# Fitting a nanobody to a putative ester cyclase

The site on this putative ester cyclase, from the Rhizobium/Agrobacterium group, poses a problem of mixed chemistry. Its helices, strands and loops place hydrocarbon side chains, which must be shielded from water, beside amides, charges and backbone groups, which need polar partners when buried. The binder is a nanobody, with binding loops CDR1, CDR2 and CDR3. All structures and outcomes here are computed from models of the complex, not measured.

Target: MSTTNHPVVSGISEQDLQTLIRFYNAFAGQPDVLDECVTPDWQDIPLAPGQASGREGMKPLIKGFGAVFDDLKVEVLDVIGGPGRAAVRAVITGRHVAEWFGVPATGREFSLAIHEFHTLENGMLTRTYHMEDWMGWFAQVRAQPGAQAGE

Starting nanobody: EVQLVESGGGLVQAGDSLRLSCTASGRTYFIYYMAWFRQAPGKEREFVSVINTVSGITDYADSVRGRFSISADSAKNTVYLQMNSLKPEDTAVYYCAVDTVVSWKPPRPGRNYSHWGQGTQVTVSS

Here is the predicted structure of the unmutated complex.
């Protein structure tokens, strides 16, 4: 089977593509890259529990990912753009090594599908609507309660 | 498809310098890491150096740290390896590689890299 590992990209300007490239790099432990790709009042919708709004609110969350997810990787799979807009399909992979969403460390590898819709102005992200398949994540990392001994 | 072309190899004497370059062309979207590996005759391919093309963060194998310097021109999708104070043990085929997946640490294992060049020979005589 021949594999070609590159994203499908259509409809996006070169400027906006470079913004998206920077944005996804920030989530690999490079939070200050956000200064080059999102506006100070960028809206991350929805906010995670405890996340402050805006560009600066995301930086602590990014820094924290390294403690929770080992071998964390982000791969962009599709980009469909238009004037001032981009839809992105991506995947995060990693290993669950500390408490997250109430689940203690499991040591299990996971694949988390991500769909995002961005707005852009003057080459900077102003808003991101995002959804992740957290139900699938839970299914991958959690032992099923009561399925075994000690019922 | 991404295509990688290395250049700059050659025959030099111990103590000399050499500068390698590698340019990625074709479908070059989302290139996050560009790296150099090398393989001496009869040896396994080994990591030499890597750079994150967005952040500029670099890493080096211990055997070359302080002698080799990696840099990138992301506008040209080009990576450079400046090799100073060359030794006969640096003799190898040098390969350029790219990774289109962003990861927390610059990747060292060759299995992380999705595309490879054909290599350029560096020979260091004593």
């Amino acid at each position: 089977m021949s594999t070609t590992n590159h994203p499908v990209v259509s409809g996006i300007s070169e400027q906006d593509l470079q913004t998206l490239i920077r944005f996804y790099n920030a989530f690999a432990g490079q939070p200050d890259v956000l200064d080059e790709c999102v506006t100070p009042d960028w809206q991350d919708i929805p906010l995670a529990p405890g996340q402050a709004s805006g560009r600066e609110g995301m930086k602590p969350l990014i820094k924290g990912f390294g403690a929770v997810f080992d071998d964390l990787k982000v791969e962009v799979l599709d980009v469909i753009g238009g004037p001032g807009r981009a839809a992105v399909r991506a995947v995060i992979t990693g290993r669950h090594v500390a408490e997250w969403f109430g689940v203690p460390a499991t040591g299990r590898e996971f694949s988390l599908a991500i769909h995002e819709f961005h707005t852009l102005e003057n080459g900077m992200l102003t808003r991101t609507y995002h959804m992740e398949d957290w139900m699938g994540w839970f299914a991958q990392v959690r032992a099923q309660p009561g399925a075994q001994a000690g019922e | 498809e991404v295509q990688l072309v290395e250049s700059g190899g050659g025959l030099v004497q111990a103590g000399d310098s050499l500068r390698l370059s590698c340019t990625a062309s074709g479908r070059t979207y989302f290139i996050y890491y560009m790296a150099w590996f090398r393989q001496a005759p009869g040896k396994e391919r080994e990591f030499v150096s890597v750079i994150n093309t967005v952040s500029g963060i670099t890493d080096y194998a211990d055997s070359v740290r302080g002698r080799f310097s990696i840099s990138a021109d992301s506008a040209k999708n080009t990576v450079y390896l400046q090799m100073n104070s060359l030794k006969p043990e640096d003799t190898a085929v040098y390969y350029c590689a790219v990774d289109t997946v962003v990861s927390w640490k610059p990747p060292r294992p060759g299995r992380n890299y999705s595309h490879w060049g054909q290599g350029t020979q560096v020979t260091v005589s004593s």

Numbering is sequential along each chain, rather than by an antibody convention. Each design changes the incumbent, the best nanobody so far, and is compared with it.

## 1. Val54Met and Val102Asp

In CDR2, Val54 rests against target Arg22, Asn25 and Val33. In CDR3, Val102 touches target Asn25, Ala28 and Val74, forming a backbone hydrogen bond with the last.

The predicted outcome for Val54Met with Val102Asp is a large loss, and no reliable binding arrangement emerges. Burying a carboxylate among nonpolar groups may be costly, though the longer methionine could also interfere.

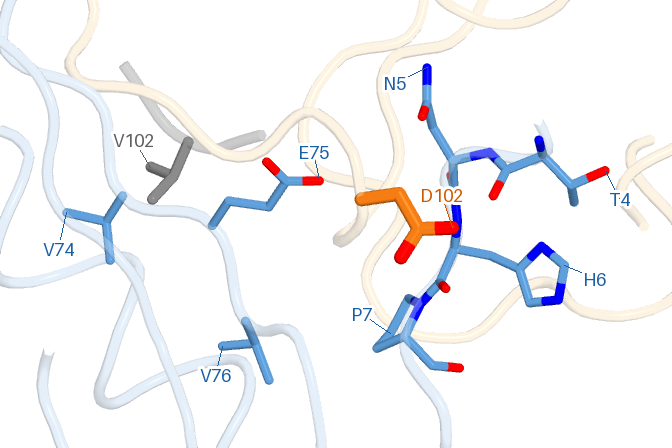
Val102Asp on the earlier pose near target Val74, Glu75 and Val76, with the old side chain gray, the new orange and target residues blue. Each close-up shows one of several predicted models, with close polar atoms joined by dashes; only those that persist from model to model count as bonds in the text.

## 2. Phe30Ile and Ser55Asn

CDR1's Phe30 lies against target Pro7, Leu17, Leu20, Ile21, Val76 and Val79, while CDR2's Ser55 grazes target Asn25 and Gln30.

When introduced, Phe30Ile and Ser55Asn are predicted to impair binding severely, leaving the complex unresolved. Isoleucine is hydrophobic but may fill this patch less well than a flat ring.

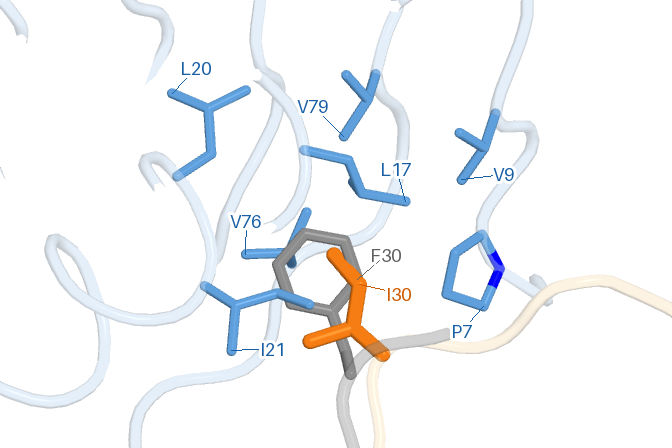
Phe30Ile with target Leu17, Leu20, Ile21 and Val76.

## 3. Val102Ile and Trp104Ile

Both changes affect CDR3, where Val102 pairs with target Val74. Trp104 covers target Ala28, Gly29, Phe65 and Gly66, and its backbone hydrogen-bonds to that of Leu72.

Following these changes, the modelled complex is far less stable and has no dependable geometry. Losing the broad indole ring seems the greater disturbance, although an extra carbon at 102 may also crowd the site.

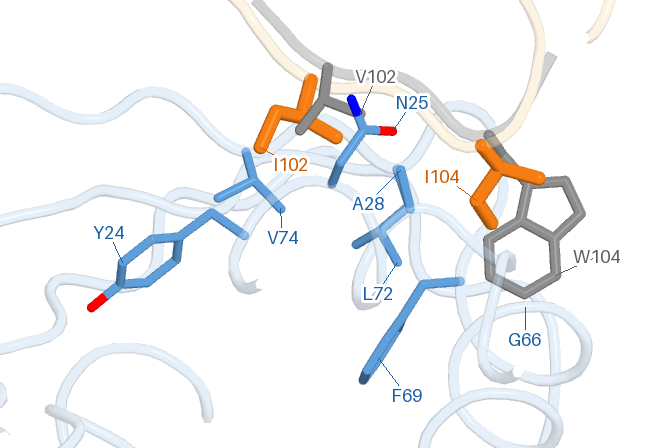
Val102Ile and Trp104Ile with target Ala28, Gly66, Leu72 and Val74.

## 4. Thr53Val and Ser55Asp

In CDR2, Thr53 makes no lasting target contact, and Ser55 only brushes target Asn25 and Gln30.

When Thr53Val and Ser55Asp enter the incumbent, predicted binding improves, and both are carried forward. Val53 remains out of contact, but Asp55 hydrogen-bonds to target Asn25. A carboxylate is a good acceptor for an amide, which plausibly explains the gain, though Val53 might help indirectly.

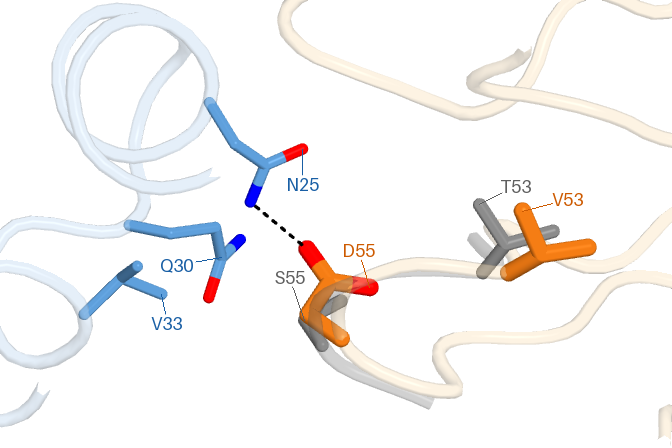
Ser55Asp and Thr53Val with target Asn25, Gln30 and Val33.

## 5. Thr28His, Val102Tyr and Asn112Gln

CDR1's Thr28 has no steady partner. In CDR3, Val102 sits against target Asn25, Ala28 and Val74, and Asn112 grazes target Lys73.

With these changes, the modelled association seems to deteriorate sharply, and its geometry becomes uncertain. Tyrosine may be too bulky where the two backbones meet.

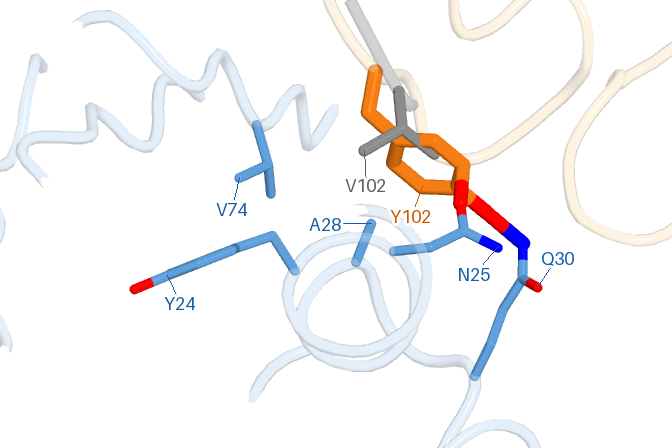
Val102Tyr with target Asn25, Ala28 and Val74.

## 6. Arg27Lys, Ser103Val and Ser114Asn

CDR1's Arg27 has no persistent contact in the incumbent. In CDR3, Ser103 skims target Ala28, Leu72 and Lys73, while Ser114 hydrogen-bonds to target Asn5.

After these changes, predicted affinity decreases greatly, with no trustworthy pose. A branched valine might distort the segment between Val102 and Trp104, but the contacts single out no cause.

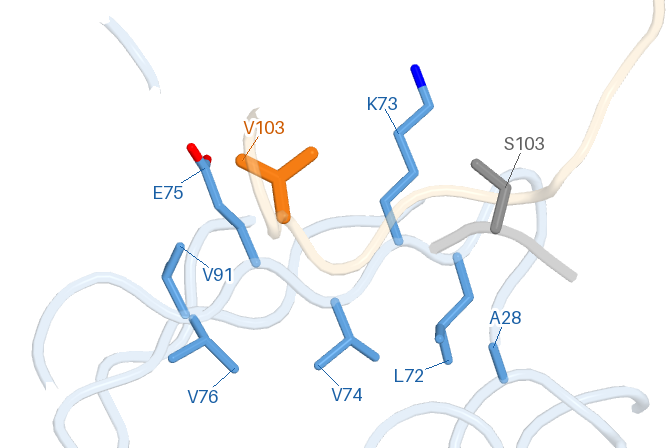
Ser103Val on the earlier pose near target Ala28, Leu72 and Lys73.

## 7. Ile57Pro, Val102Asp and Ser114His

CDR2's Ile57 touches target Gln30, Val102 pairs with target Val74, and Ser114 bonds to target Asn5.

The computed outcome against the incumbent is a large loss, without a convincing complex. Aspartate at 102 is again suspect, although proline could also reshape CDR2.

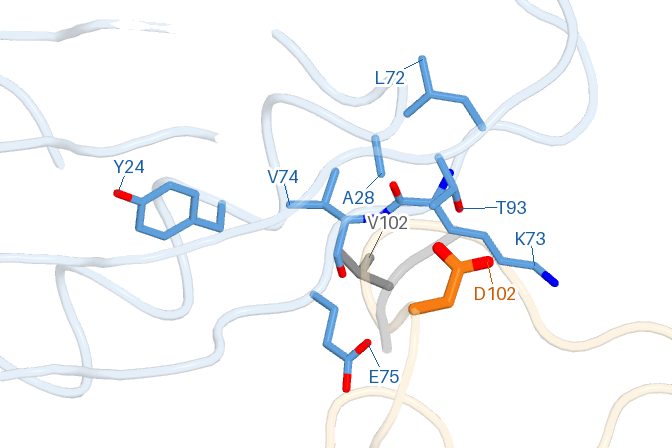
Val102Asp on the earlier pose near target Ala28, Lys73 and Val74.

## 8. Tyr32Thr, Val102Ser and Asn112Glu

CDR1's Tyr32 lies on target Ile21 and Asn25 and hydrogen-bonds to the Ile21 backbone. Val102 adjoins target Ala28 and Val74, and Asn112 brushes target Lys73.

Together, the changes are expected to impair binding heavily, and the nanobody finds no settled position. Threonine probably lacks tyrosine's reach, while serine gives up valine's nonpolar surface.

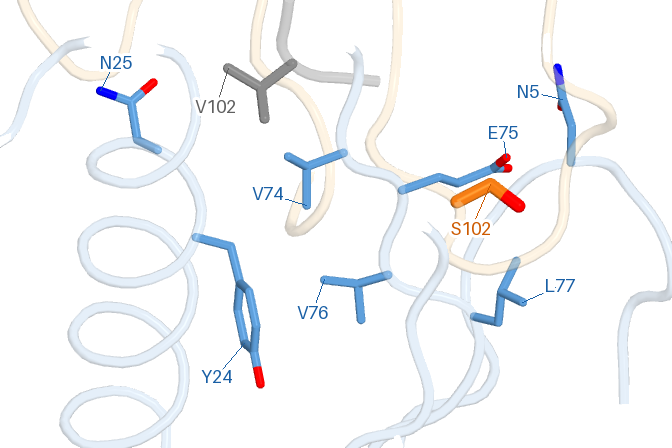
Val102Ser on the earlier pose near target Tyr24, Asn25 and Val74.

## 9. Thr28Ser and Tyr29Gly

In CDR1, Thr28 makes no regular contact, while Tyr29 leans on target Val9 and Leu17.

Following Thr28Ser and Tyr29Gly, the predicted complex is much less stable and poorly defined. Glycine removes the aromatic cover and may loosen the backbone beside Phe30.

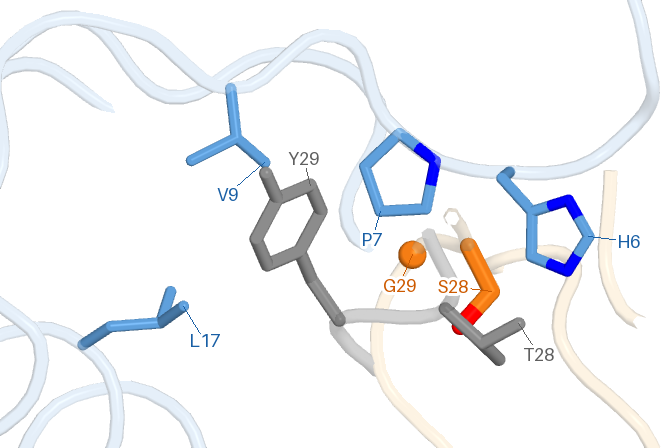
Tyr29Gly and Thr28Ser on the earlier pose near target Val9 and Leu17.

## 10. Phe30Tyr, Tyr32Glu and Ser103Thr

Phe30 occupies the target's hydrophobic patch around Leu17 and Val76, Tyr32 bonds to the target's Ile21 backbone, and Ser103 lightly touches target Ala28, Leu72 and Lys73.

When these changes enter the incumbent, predicted binding declines steeply, and no clear arrangement remains. A hydroxyl at 30 may be buried without a partner, and an ionized glutamate at 32 cannot donate a hydrogen bond as tyrosine does.

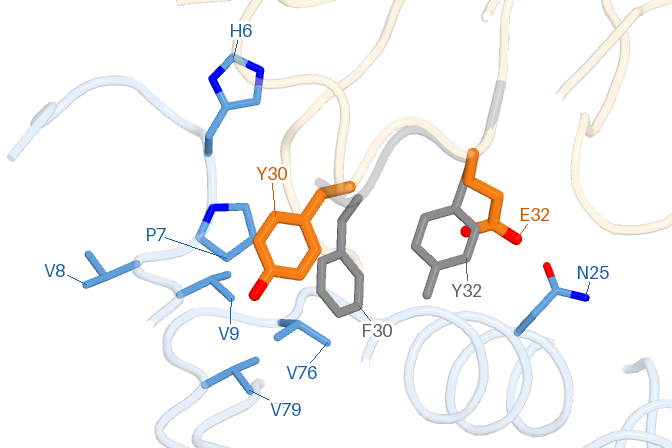
Phe30Tyr and Tyr32Glu on the earlier pose near target Pro7, Asn25, Val76 and Val79.

## 11. Asp99Thr and Val101Tyr

In CDR3, Asp99 has no steady target partner, and Val101 rests on target Lys73 and Glu75.

With Asp99Thr and Val101Tyr, the modelled association improves greatly, making this the incumbent. Tyr101 keeps the same partners, Thr99 stays out of contact, and the binder's Ser103 now packs against Lys73. The ring may cover more of these long side chains, or removing the charge at 99 may settle the loop.

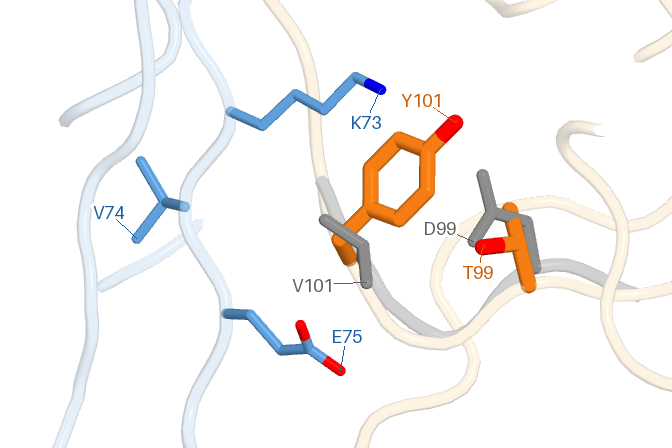
Val101Tyr and Asp99Thr with target Lys73, Val74 and Glu75.

## 12. Arg27Ser and Tyr32Leu

Arg27 lacks a steady contact, while Tyr32 packs on target Ile21 and Asn25 and bonds to the Ile21 backbone.

After Arg27Ser and Tyr32Leu, predicted affinity decreases substantially. Ser27 reaches target His6, but Leu32 merely grazes Ile21, losing both the hydrogen bond and Asn25. Considered alongside threonine and glutamate, leucine suggests that position 32 needs tyrosine's combination of ring and hydroxyl.

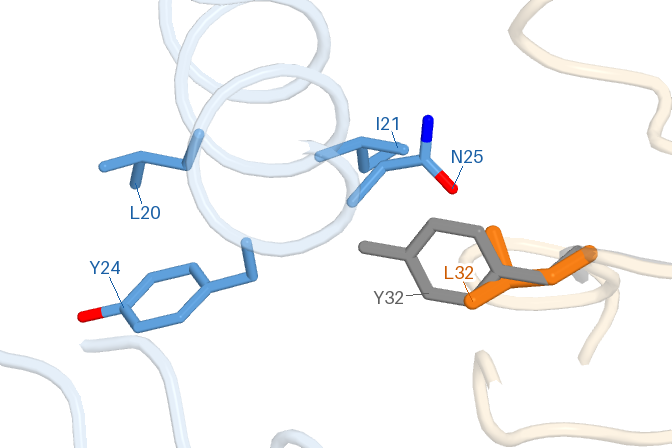
Tyr32Leu with target Leu20, Ile21, Tyr24 and Asn25.

## 13. Tyr101Thr and Ser114Thr

Tyr101 lies across target Lys73 and Glu75, and Ser114 by now has no lasting contact.

The predicted outcome for Tyr101Thr with Ser114Thr is a wash, so the incumbent stands. Thr101 retains only Lys73, and Thr114 gains no partner. The binder's Val102 trades target Asn25 for Phe27, Trp104 trades Ala28 for Phe27 and Ile62, and Ser103 loses its packing on Lys73. This repacking may offset the missing ring, or the ring may have contributed little.

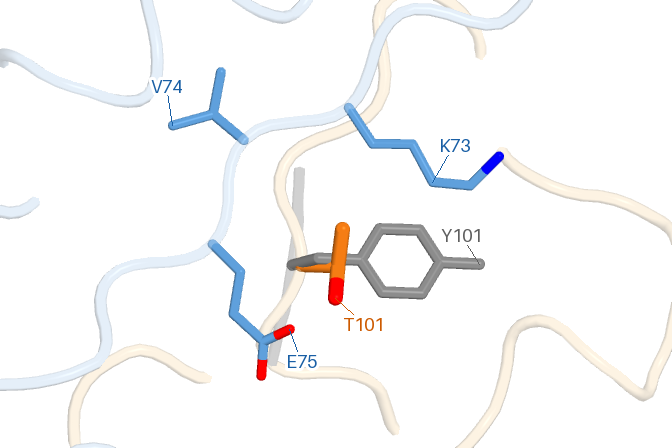
Tyr101Thr with target Lys73, Val74 and Glu75.

## 14. Tyr101Val, Gly110Glu and Asn112Asp

In CDR3, Tyr101 touches target Lys73 and Glu75, Gly110 has no steady partner, and Asn112 skims Lys73.

When introduced, these changes improve predicted binding, and all are retained. Val101 keeps both partners, Glu110 makes no steady contact, and Asp112 forms a salt bridge with target Lys73. Val102, Ser103 and Trp104 repack as in design 13, which brought no net gain, so the charge pair is the likeliest explanation. The return to valine also hints that Asp99Thr mattered in design 11.

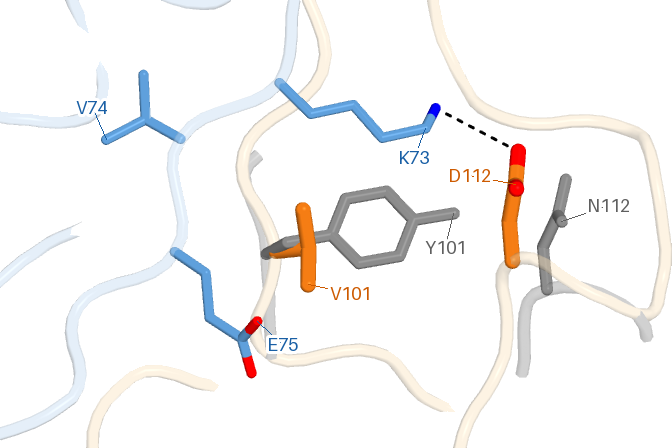
Tyr101Val and Asn112Asp with target Lys73, Val74 and Glu75.

## 15. Asn52Lys and Thr100Arg

CDR2's Asn52 hydrogen-bonds to target Asn25, and CDR3's Thr100 rests on target Pro7.

Following Asn52Lys and Thr100Arg, the modelled complex is less stable, and the incumbent stays. Both new residues keep those contacts, and Trp104 regains target Ala28. However, the binder's Val54, Ile57 and Val102 lose target Arg22, Gln30 and Phe27, respectively. The long, positive side chains may nudge the loops out of place.

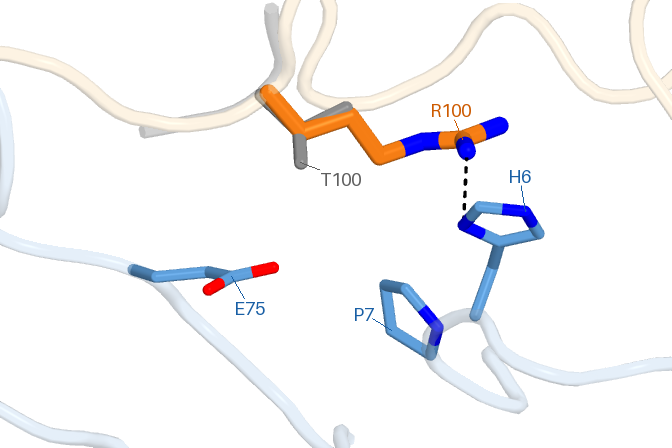
Thr100Arg with target His6, Pro7 and Glu75.

## What the predictions favor

Design 14 is the best overall, predicted to bind far better than the start, with a confidently modelled interface. It carries Thr53Val, Ser55Asp, Asp99Thr, Gly110Glu and Asn112Asp.

Final nanobody: EVQLVESGGGLVQAGDSLRLSCTASGRTYFIYYMAWFRQAPGKEREFVSVINVVDGITDYADSVRGRFSISADSAKNTVYLQMNSLKPEDTAVYYCAVTTVVSWKPPRPERDYSHWGQGTQVTVSS

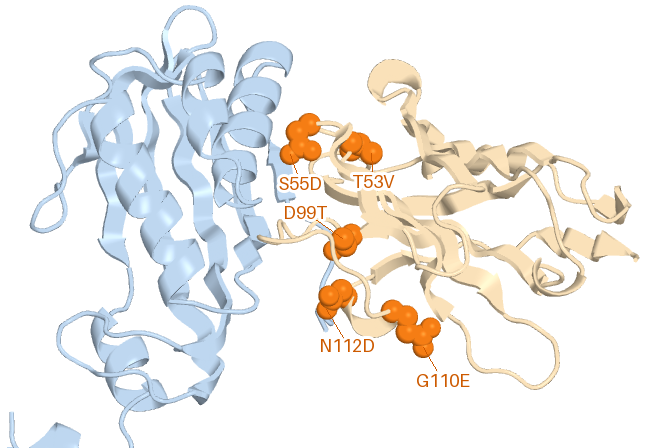
The final complex, with the target pale blue, the binder pale orange and side chains that differ from the start as orange spheres.

Because changes always came in groups, individual preferences remain inferences. The predictions favor preserving the binder's aromatic core: Tyr29 on target Leu17, Phe30 in the hydrophobic patch, Tyr32 bonded to the Ile21 backbone, and Trp104 against Phe27, Ile62 and Gly66. Binder positions 102 and 104 pair with the backbone of target Val74 and Leu72, and 102 appears to need valine's compact, nonpolar shape. Position 101 is more tolerant, accepting valine, tyrosine or threonine.

Around this core, the models favor short polar partners, with Asn52 and Asp55 for target Asn25 and Asp112 for target Lys73, along with a neutral threonine at 99. They argue against shrinking the aromatics, adding a hydroxyl at 30, putting larger or polar residues at 102, or placing long positive side chains at both 52 and 100.